Interviewer: Which surface of the target does the binder cover?

Designer: A patch of helix, strand and adjoining loops on a VOC family protein from Alphaproteobacteria. All structures and outcomes here are computed, with no experimental check.

Interviewer: The target reads: MSAAPPPVAKKGDGISPAKLAHIVLRTTDIDRMAAWYCDVLQAQIVLATDFIAFLTYDDEHHRIAIAQLPDLVERPAMAVGLEHIAFTYASPDHLFSTYERLKGDGLRPYWTINHGPTLSFYYRDPDLNQIELQIDLQDDAEAVNRWFAQSDFSVNPIGVRVDPDDMIARYRAGEDPGALFARPVISPDQIPAQFPPAPDEARGEGRDISSKSGSS

The 94-residue minibinder starts as: MDFFDALEEALINQTADDLRDRFERYRSDGNLKFRSRRGTSLRVRKDGGIARVFLFISESDDVPRVEYFRVNLDDPDDADEVVDALREILRRAN

Here is the predicted structure of the unmutated complex.
């Protein structure tokens, strides 16, 4: 019992939100930021002015708002706050097609990793916010808990780096997804750092592996 | 013909001569801004081999319709397709 994580707790008596409605990003360049999210997420601009743009990619009125505010300063790389924002695709085909389209446009992820619960490709937007495009590798929350209980998570809480081009080629060649997406056990000295490098340290997009990151 | 030249020509050709003096426009270093009397506006911004086009169409005080185009400037067919789409949208907006 002590080696397994507890089951997912039942909902209590309180009332919780029904959904995450949207995020709001500040910027000094609204057109550049809005274009990036339209390009990357295939989002549509539902309303825009000179100082705010509302974007969506599903049935919510807006999922992303981009606000151009005066007198903003650059965010320090090691500031307390938001680490990253994650978006889940419905299937490996959707994630891989997105990766290939963005690569064709010259945009590469800087960190590509199998976390165990997710296969994740990390990008930076024009303001260097960290954006995770991912798929779930476990069917539901209970399966995620079983994965944590049965995996080497206590030794490797980060993940195993992947080569997206190699993985996509193997997937398209018909390799069994269960084997392809299984997170291998690696030596502790090979475990990636948790924090990707600061934006000033990155050499363009598409660089693999980074320093330490928080939980994903 | 340069994408920005073709786009500017399309905008001029789709407006009456007496409206051109009221258009706000600016072209420098790969940027183009255009605004009609009815509140339709266009912003184009070059980023390397890519031009990003934001078109805001308003016929009244209603919420403007927004169109976004990403143009590969190294692909003349892509650029021509976007200019043609913009011509058609602007024709309908007049």
């Amino acid at each position: 019992m002590s080696a397994a994580p507890p089951p997912v707790a039942k909902k209590g008596d309180g009332i919780s939100p029904a959904k995450l409605a949207h995020i709001v990003l500040r910027t000094t360049d609204i057109d550049r930021m809005a274009a990036w999210y339209c390009d990357v997420l295939q989002a549509q601009i539902v309303l825009a002015t000179d100082f705010i743009a509302f974007l969506t990619y599903d049935d919510e009125h807006h999922r992303i708002a981009i606000a151009q505010l005066p007198d903003l300063v650059e965010r320090p790389a090691m500031a307390v706050g938001l680490e990253h924002i994650a978006f889940t695709y419905a299937s490996p085909d959707h994630l891989f097609s997105t990766y290939e389209r963005l690569k064709g446009d010259g945009l590469r992820p800087y960190w590509t990793i199998n976390h165990g619960p997710t296969l994740s490709f990390y990008y930076r937007d024009p303001d260097l916010n960290q954006i995770e495009l991912q798929i779930d590798l476990q069917d539901d929350a209970e399966a995620v808990n079983r994965w944590f209980a049965q995996s080497d998570f206590s030794v490797n809480p980060i993940g195993v780096r992947v080569d997206p081009d190699d993985m996509i080629a193997r997937y398209r060649a018909g390799e069994d997804p269960g084997a392809l997406f299984a997170r291998p056990v690696i030596s502790p000295d090979q475990i990636p750092a948790q924090f990707p490098p600061a934006p000033d340290e990155a050499r363009g997009e598409g660089r693999d592996i980074s320093s330490k990151s928080g939980s994903s | 013909m340069d994408f920005f030249d073709a786009l500017e020509e399309a905008l001029i050709n789709q407006t009456a001569d007496d409206l051109r003096d009221r258009f706000e426009r600016y072209r420098s270093d790969g940027n183009l801004k255009f605004r009609s009397r009815r509140g339709t506006s266009l912003r184009v911004r070059k980023d390397g081999g890519i031009a990003r086009v934001f078109l805001f169409i308003s016929e009244s005080d209603d919420v403007p319709r927004v169109e976004y185009f990403r143009v590969n400037l190294d692909d003349p067919d892509d650029a021509d397709e976007v200019v043609d789409a913009l011509r058609e949208i602007l024709r309908r907006a007049n």

What happens with binder edits arginine 45 to tyrosine and valine 66 to phenylalanine?

Designer: Neither has known contacts, since the start cannot be reliably placed on the target. Predicted binding is reduced. This design also lacks a dependable pose, so the cause is unclear, and the start remains the parent sequence.

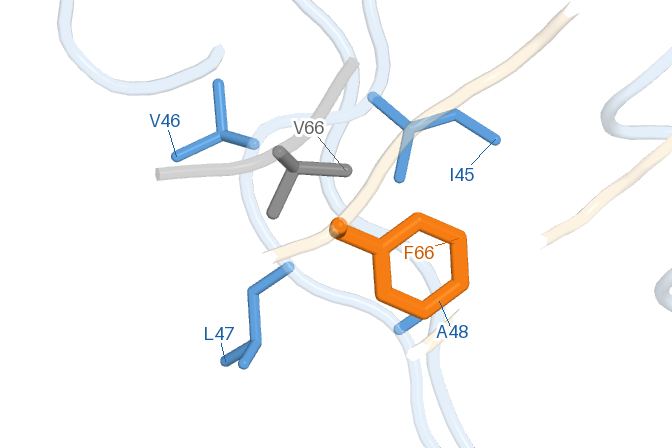
Valine 66 to phenylalanine near target Ile45 and Leu47, with the old side chain gray, the new orange and target residues blue. Each close-up shows one of several predicted models, with close polar atoms joined by dashes; only those that persist from model to model count as bonds in the text.

Interviewer: And arginine 43 to lysine with proline 64 to tyrosine?

Designer: Again there are no established contacts beforehand. Predicted affinity rises greatly, making this the parent sequence. Lys43 forms a salt bridge with target Asp31, while Tyr64 rests on target Thr49 and makes a backbone-to-backbone hydrogen bond with target Ala48. Proline lacks an amide hydrogen, so replacing it may help the strands pair, though neither edit is isolated.

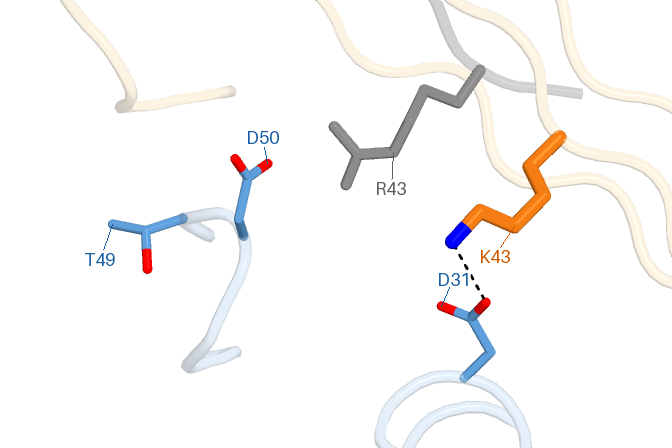
Arginine 43 to lysine near target Asp31.

Interviewer: What about glutamate 59 to tryptophan and arginine 70 to tyrosine?

Designer: Glu59 grazes target Leu47, and Arg70 bridges to target Asp39 and Asp105. Computed binding goes down sharply, with no reliable pose. Tyrosine cannot replace those charge pairs, a plausible cause.

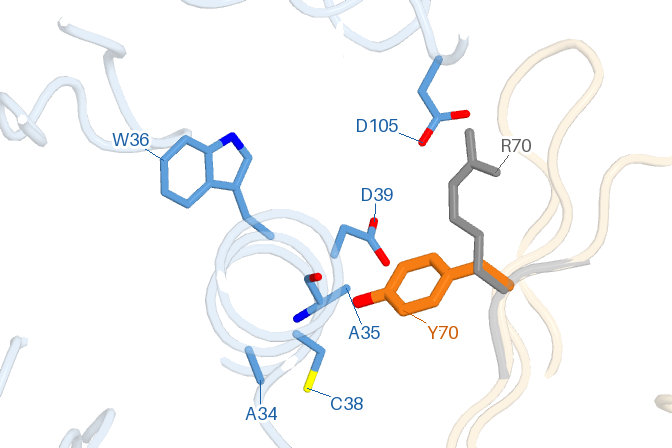
Arginine 70 to tyrosine near target Asp39 and Asp105.

Interviewer: Arginine 45 to histidine, phenylalanine 54 to tyrosine, arginine 65 to phenylalanine and tyrosine 68 to lysine?

Designer: On the target, Arg45 pairs with Asp29 and Asp31, Phe54 contacts Asp31 and Ile45, and Arg65 brushes Val46 and Leu47. Tyr68 lies against Ala35, Cys38 and Asp39, hydrogen bonding to the last. The set is predicted to be strongly deleterious. Placement becomes uncertain, perhaps through lost charge and ring packing.

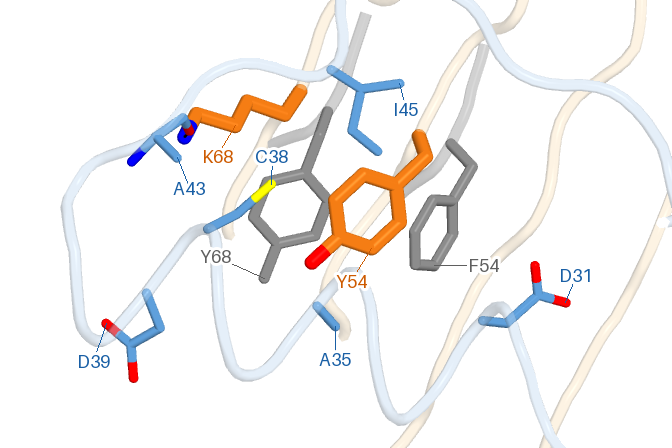
Tyrosine 68 to lysine and phenylalanine 54 to tyrosine near target Ala35, Asp39 and Ile45.

Interviewer: Arginine 45 to proline with phenylalanine 54 to glycine?

Designer: These hold the same target aspartates and Ile45. Predicted affinity falls steeply, and no convincing pose remains. Both substitutes tend to destabilize strands, so the binder's sheet may suffer too.

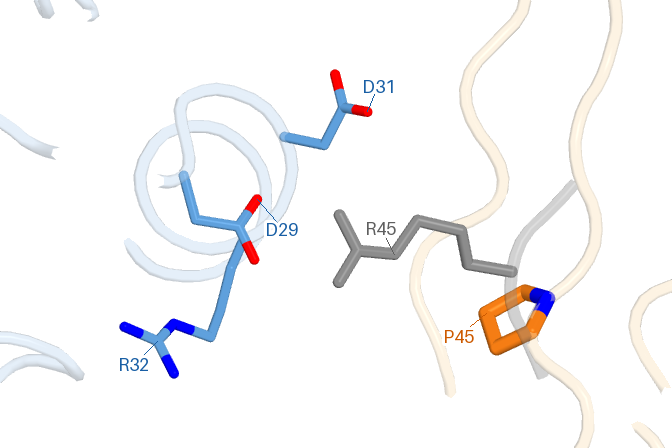
Arginine 45 to proline near target Asp29 and Asp31.

Interviewer: Serine 41 to glutamine, lysine 43 to arginine, aspartate 62 to glycine and aspartate 74 to asparagine?

Designer: Lys43 pairs with target Asp31, Asp62 skims target Ala48 through Asp50, and the others have no stable partner. Predicted binding is improved, and the edits carry forward. Arg43 keeps the salt bridge, Gln41 just reaches target Asp50, and Phe54 gains target Ala35, although Arg45 stops packing against Asp31. Shedding negative charge may suit this acidic patch. Arginine's return also hints that the edit at 64 drove the earlier gain.

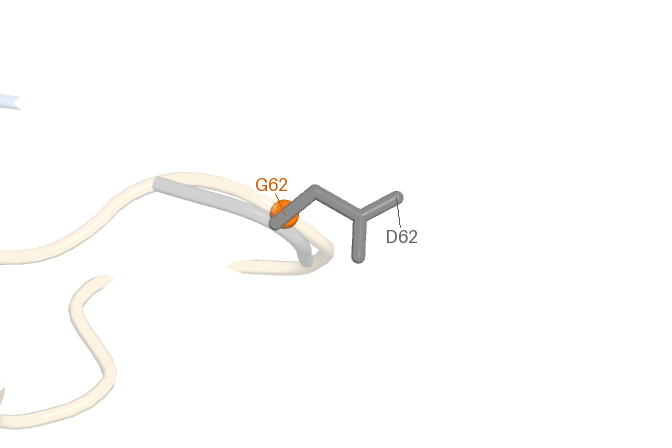
Aspartate 62 to glycine, with no target residue close enough to draw.

Interviewer: Arginine 43 to histidine, arginine 45 to leucine, phenylalanine 56 to isoleucine and tyrosine 68 to tryptophan?

Designer: The arginines pair with target Asp31 and Asp29, Phe56 lightly meets target Asp31 and Ala48, and Tyr68 sits on the target helix. This is expected to reduce affinity greatly. The pose is unresolved, possibly from lost salt bridges and an oversized ring.

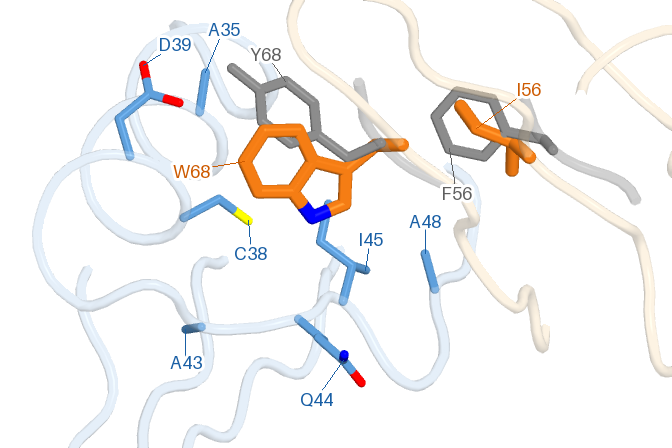
Tyrosine 68 to tryptophan and phenylalanine 56 to isoleucine near target Asp39 and Ala48.

Interviewer: Arginine 45 to glutamate, tyrosine 64 to glutamine, valine 66 to isoleucine and tyrosine 68 to serine?

Designer: Their target partners are, in order, Asp29, Ala48 and Thr49, Ile45, and the helix around Asp39. Computed binding drops a long way, without a dependable pose. Glutamate probably repels Asp29, and two packing rings disappear.

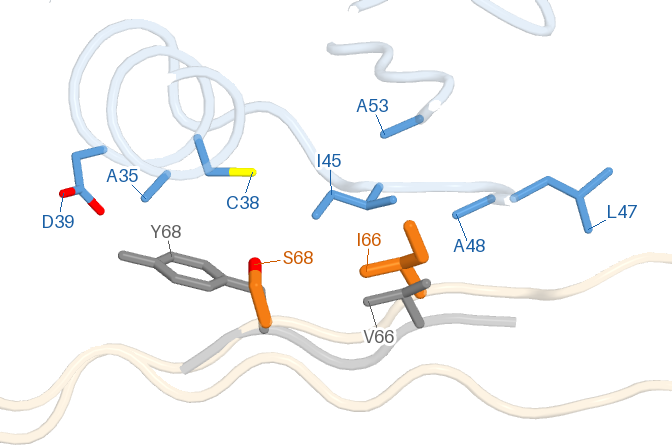
Tyrosine 68 to serine and valine 66 to isoleucine near target Asp39 and Ile45.

Interviewer: Aspartate 47 to glutamate, valine 63 to leucine and glutamate 67 to threonine?

Designer: Only Val63 has a steady partner, target Leu47. Predicted affinity rises, giving a new parent sequence. Leu63 keeps that contact, and the others still have none. Leucine may fit more snugly, or threonine may stabilize its strand.

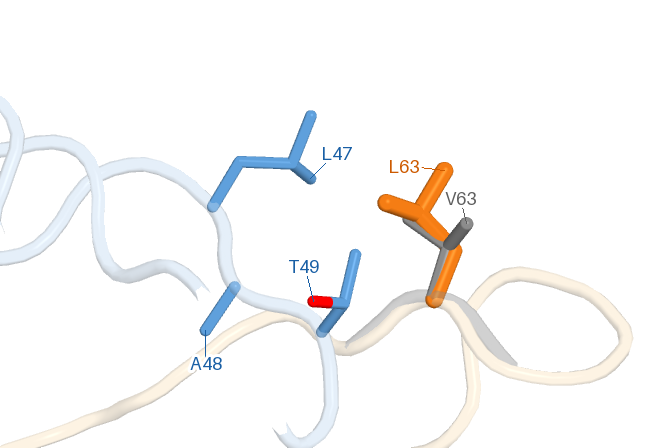
Valine 63 to leucine near target Leu47.

Interviewer: Glycine 48 to tryptophan, tyrosine 64 to leucine, valine 66 to serine and tyrosine 68 to histidine?

Designer: Gly48 has no regular partner, while the rest line the target's strand and helix. Predicted binding is greatly reduced, and placement is unreliable. Smaller side chains at 64, 66 and 68 probably weaken packing.

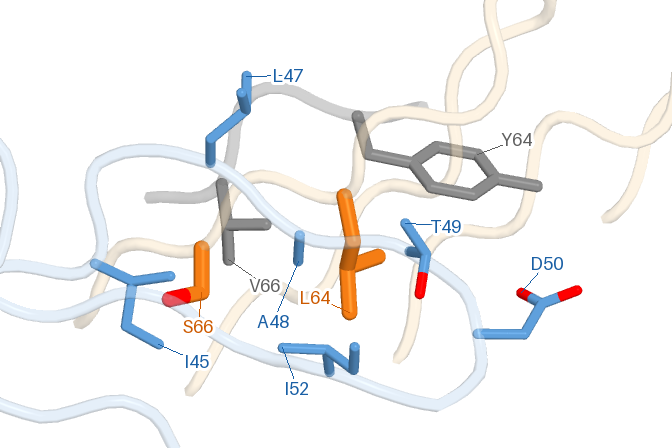
Tyrosine 64 to leucine and valine 66 to serine near target Ile45 and Thr49.

Interviewer: Serine 28 to threonine, arginine 37 to proline, glutamate 59 to valine and phenylalanine 69 to tryptophan?

Designer: None consistently touches the target. The combination is predicted to be beneficial and becomes the parent sequence. The new residues make no steady contacts either, leaving the gain unexplained.

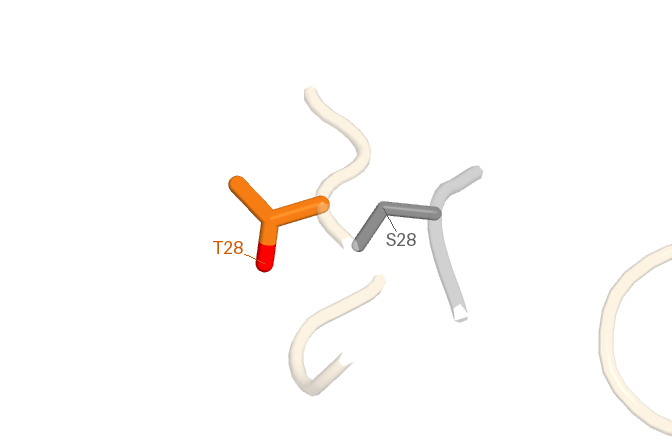
Serine 28 to threonine, with no target residue near enough to show.

Interviewer: Arginine 43 to valine, arginine 45 to histidine, glycine 48 to glutamate and valine 66 to leucine?

Designer: The arginines meet target Asp31 and Asp29, Val66 touches target Ile45, and Gly48 has no partner. Predicted affinity falls markedly, with no trustworthy pose. Removing positive charge while adding negative probably suits the aspartates poorly.

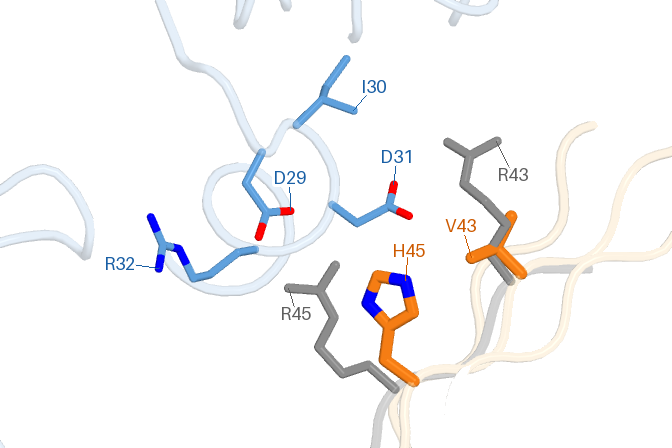
Arginine 45 to histidine and arginine 43 to valine near target Asp29 and Asp31.

Interviewer: Glutamine 41 to asparagine, arginine 52 to leucine and arginine 70 to serine?

Designer: Gln41 now hydrogen bonds to target Asp50, and the arginines pair with target Asp39 and Asp105. Computed binding goes down heavily, and the pose is uncertain. Neither leucine nor serine can form a salt bridge, which may explain it.

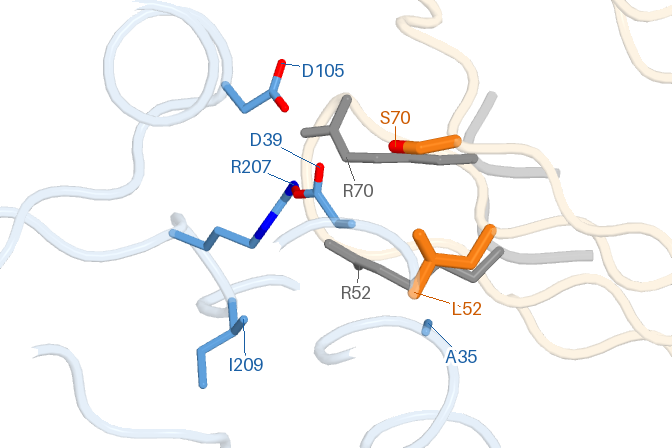
Arginine 70 to serine and arginine 52 to leucine near target Asp39 and Asp105.

Interviewer: Arginine 43 to methionine, leucine 63 to glutamine and tyrosine 68 to proline?

Designer: They contact target Asp31, Leu47 and the helix around Asp39, respectively. The set is expected to reduce affinity severely. No clear pose emerges, and proline may distort the strand as charge and hydrophobic contact are lost.

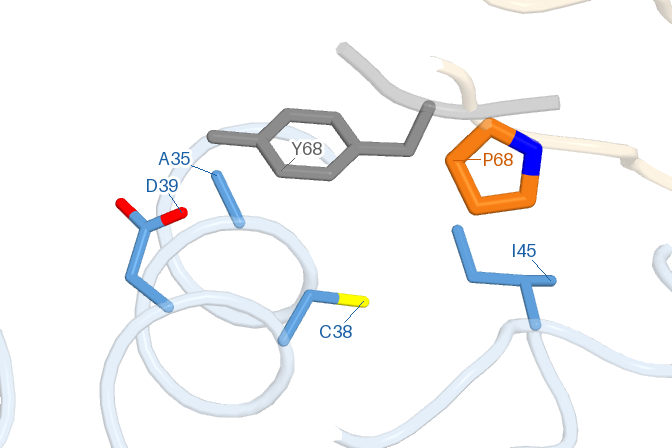
Tyrosine 68 to proline near target Ala35, Cys38 and Asp39.

Interviewer: Arginine 35 to lysine, arginine 43 to methionine and arginine 52 to phenylalanine?

Designer: These pair with target Asp50, Asp31 and Asp39. Predicted binding is much reduced, with no settled placement. Only lysine keeps its charge, so lost salt bridges are a likely cause.

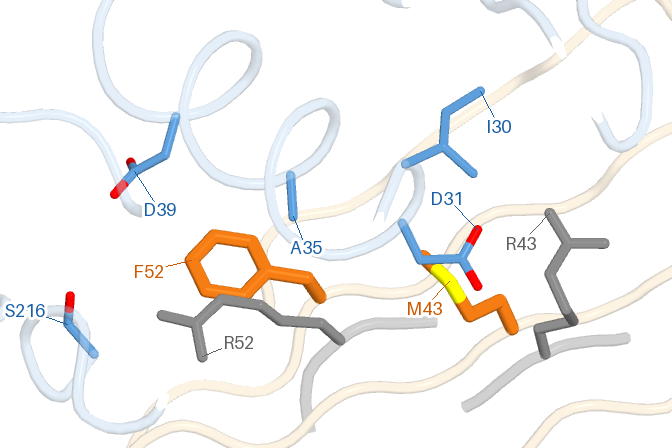
Arginine 52 to phenylalanine and arginine 43 to methionine near target Asp31 and Asp39.

Interviewer: Arginine 45 to isoleucine, glycine 48 to histidine and leucine 63 to asparagine?

Designer: Arg45 pairs with target Asp29, Leu63 rests on target Leu47, and Gly48 lacks a partner. Predicted affinity falls, though a pose survives. Binder Ile45 packs against target Asp31 and Arg32, Asn63 only grazes target Leu47 through Thr49, and His48 finds no partner. Binder Glu47, Arg52 and Phe56 gain target Arg32, Ala35 and Ala48, respectively, apparently too little to offset the lost charge pair and leucine packing.

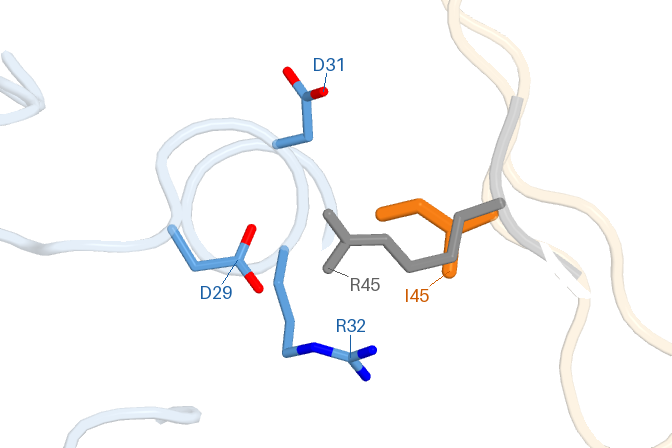
Arginine 45 to isoleucine near target Asp29, Asp31 and Arg32.

Interviewer: Arginine 35 to glutamate, arginine 43 to tyrosine, glycine 49 to histidine and tyrosine 68 to phenylalanine?

Designer: The arginines bridge to target Asp50 and Asp31, Tyr68 hydrogen bonds to target Asp39, and Gly49 has no steady contact. This is predicted to be highly deleterious, leaving no reliable pose. Glutamate may repel Asp50, and phenylalanine lacks tyrosine's hydroxyl.

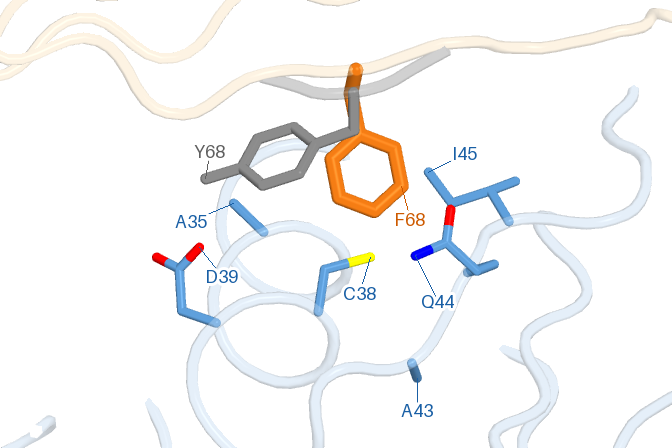
Tyrosine 68 to phenylalanine near target Cys38 and Asp39.

Interviewer: Arginine 35 to alanine, arginine 43 to glutamine and phenylalanine 54 to leucine?

Designer: The arginines have those same partners, and Phe54 covers target Asp31, Ala35 and Ile45. Computed binding goes down sharply, and placement is doubtful, probably reflecting lost charges and a smaller packing surface.

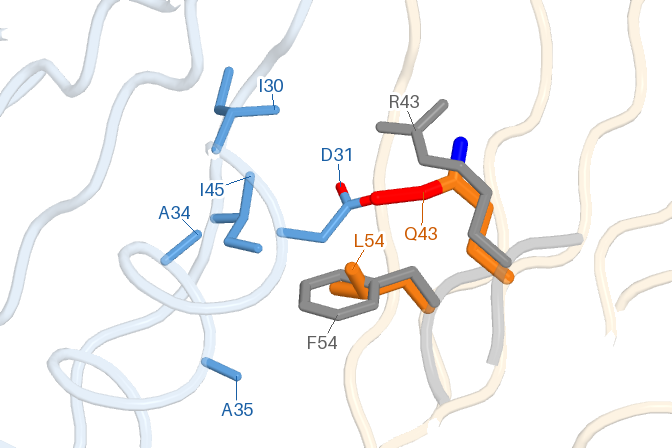
Phenylalanine 54 to leucine and arginine 43 to glutamine near target Asp31, Ala35 and Ile45.

Interviewer: Which design comes out best?

Designer: The parent sequence that gained Thr28, Pro37, Val59 and Trp69. Its predicted binding far exceeds the start's, with a confidently modelled interface: MDFFDALEEALINQTADDLRDRFERYRTDGNLKFRSPRGTQLRVRKEGGIARVFLFISVSDGLYRVTYWRVNLNDPDDADEVVDALREILRRAN

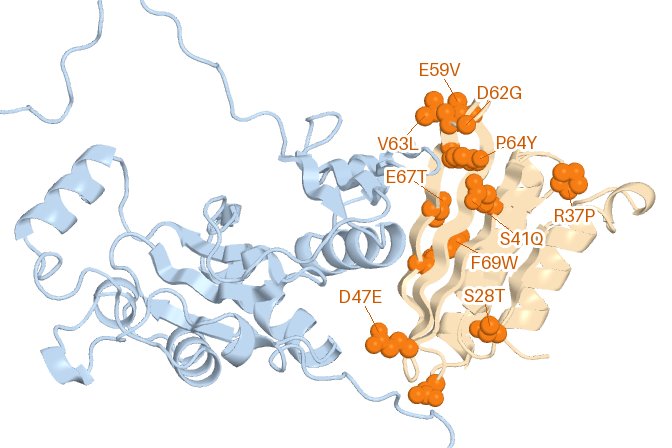
The final complex, target pale blue and binder pale orange, with side chains that differ from the start as orange spheres.

Interviewer: What does this target want from a binder?

Designer: Edits come in groups, so individual preferences are inferred. The predictions favor positive side chains at binder positions 35, 43, 45, 52 and 70, facing target Asp50, Asp31, Asp29, Asp39 and Asp105, respectively, with Gln41 also reaching Asp50. They favor hydrophobic Phe54, Leu63 and Val66 over target Ile45 and Leu47, Tyr64 pairing its backbone with target Ala48, and Tyr68 packing and hydrogen bonding at target Asp39. They disfavor neutralizing or reversing those charges, shrinking the packing residues, and putting proline or glycine in the contacting strands.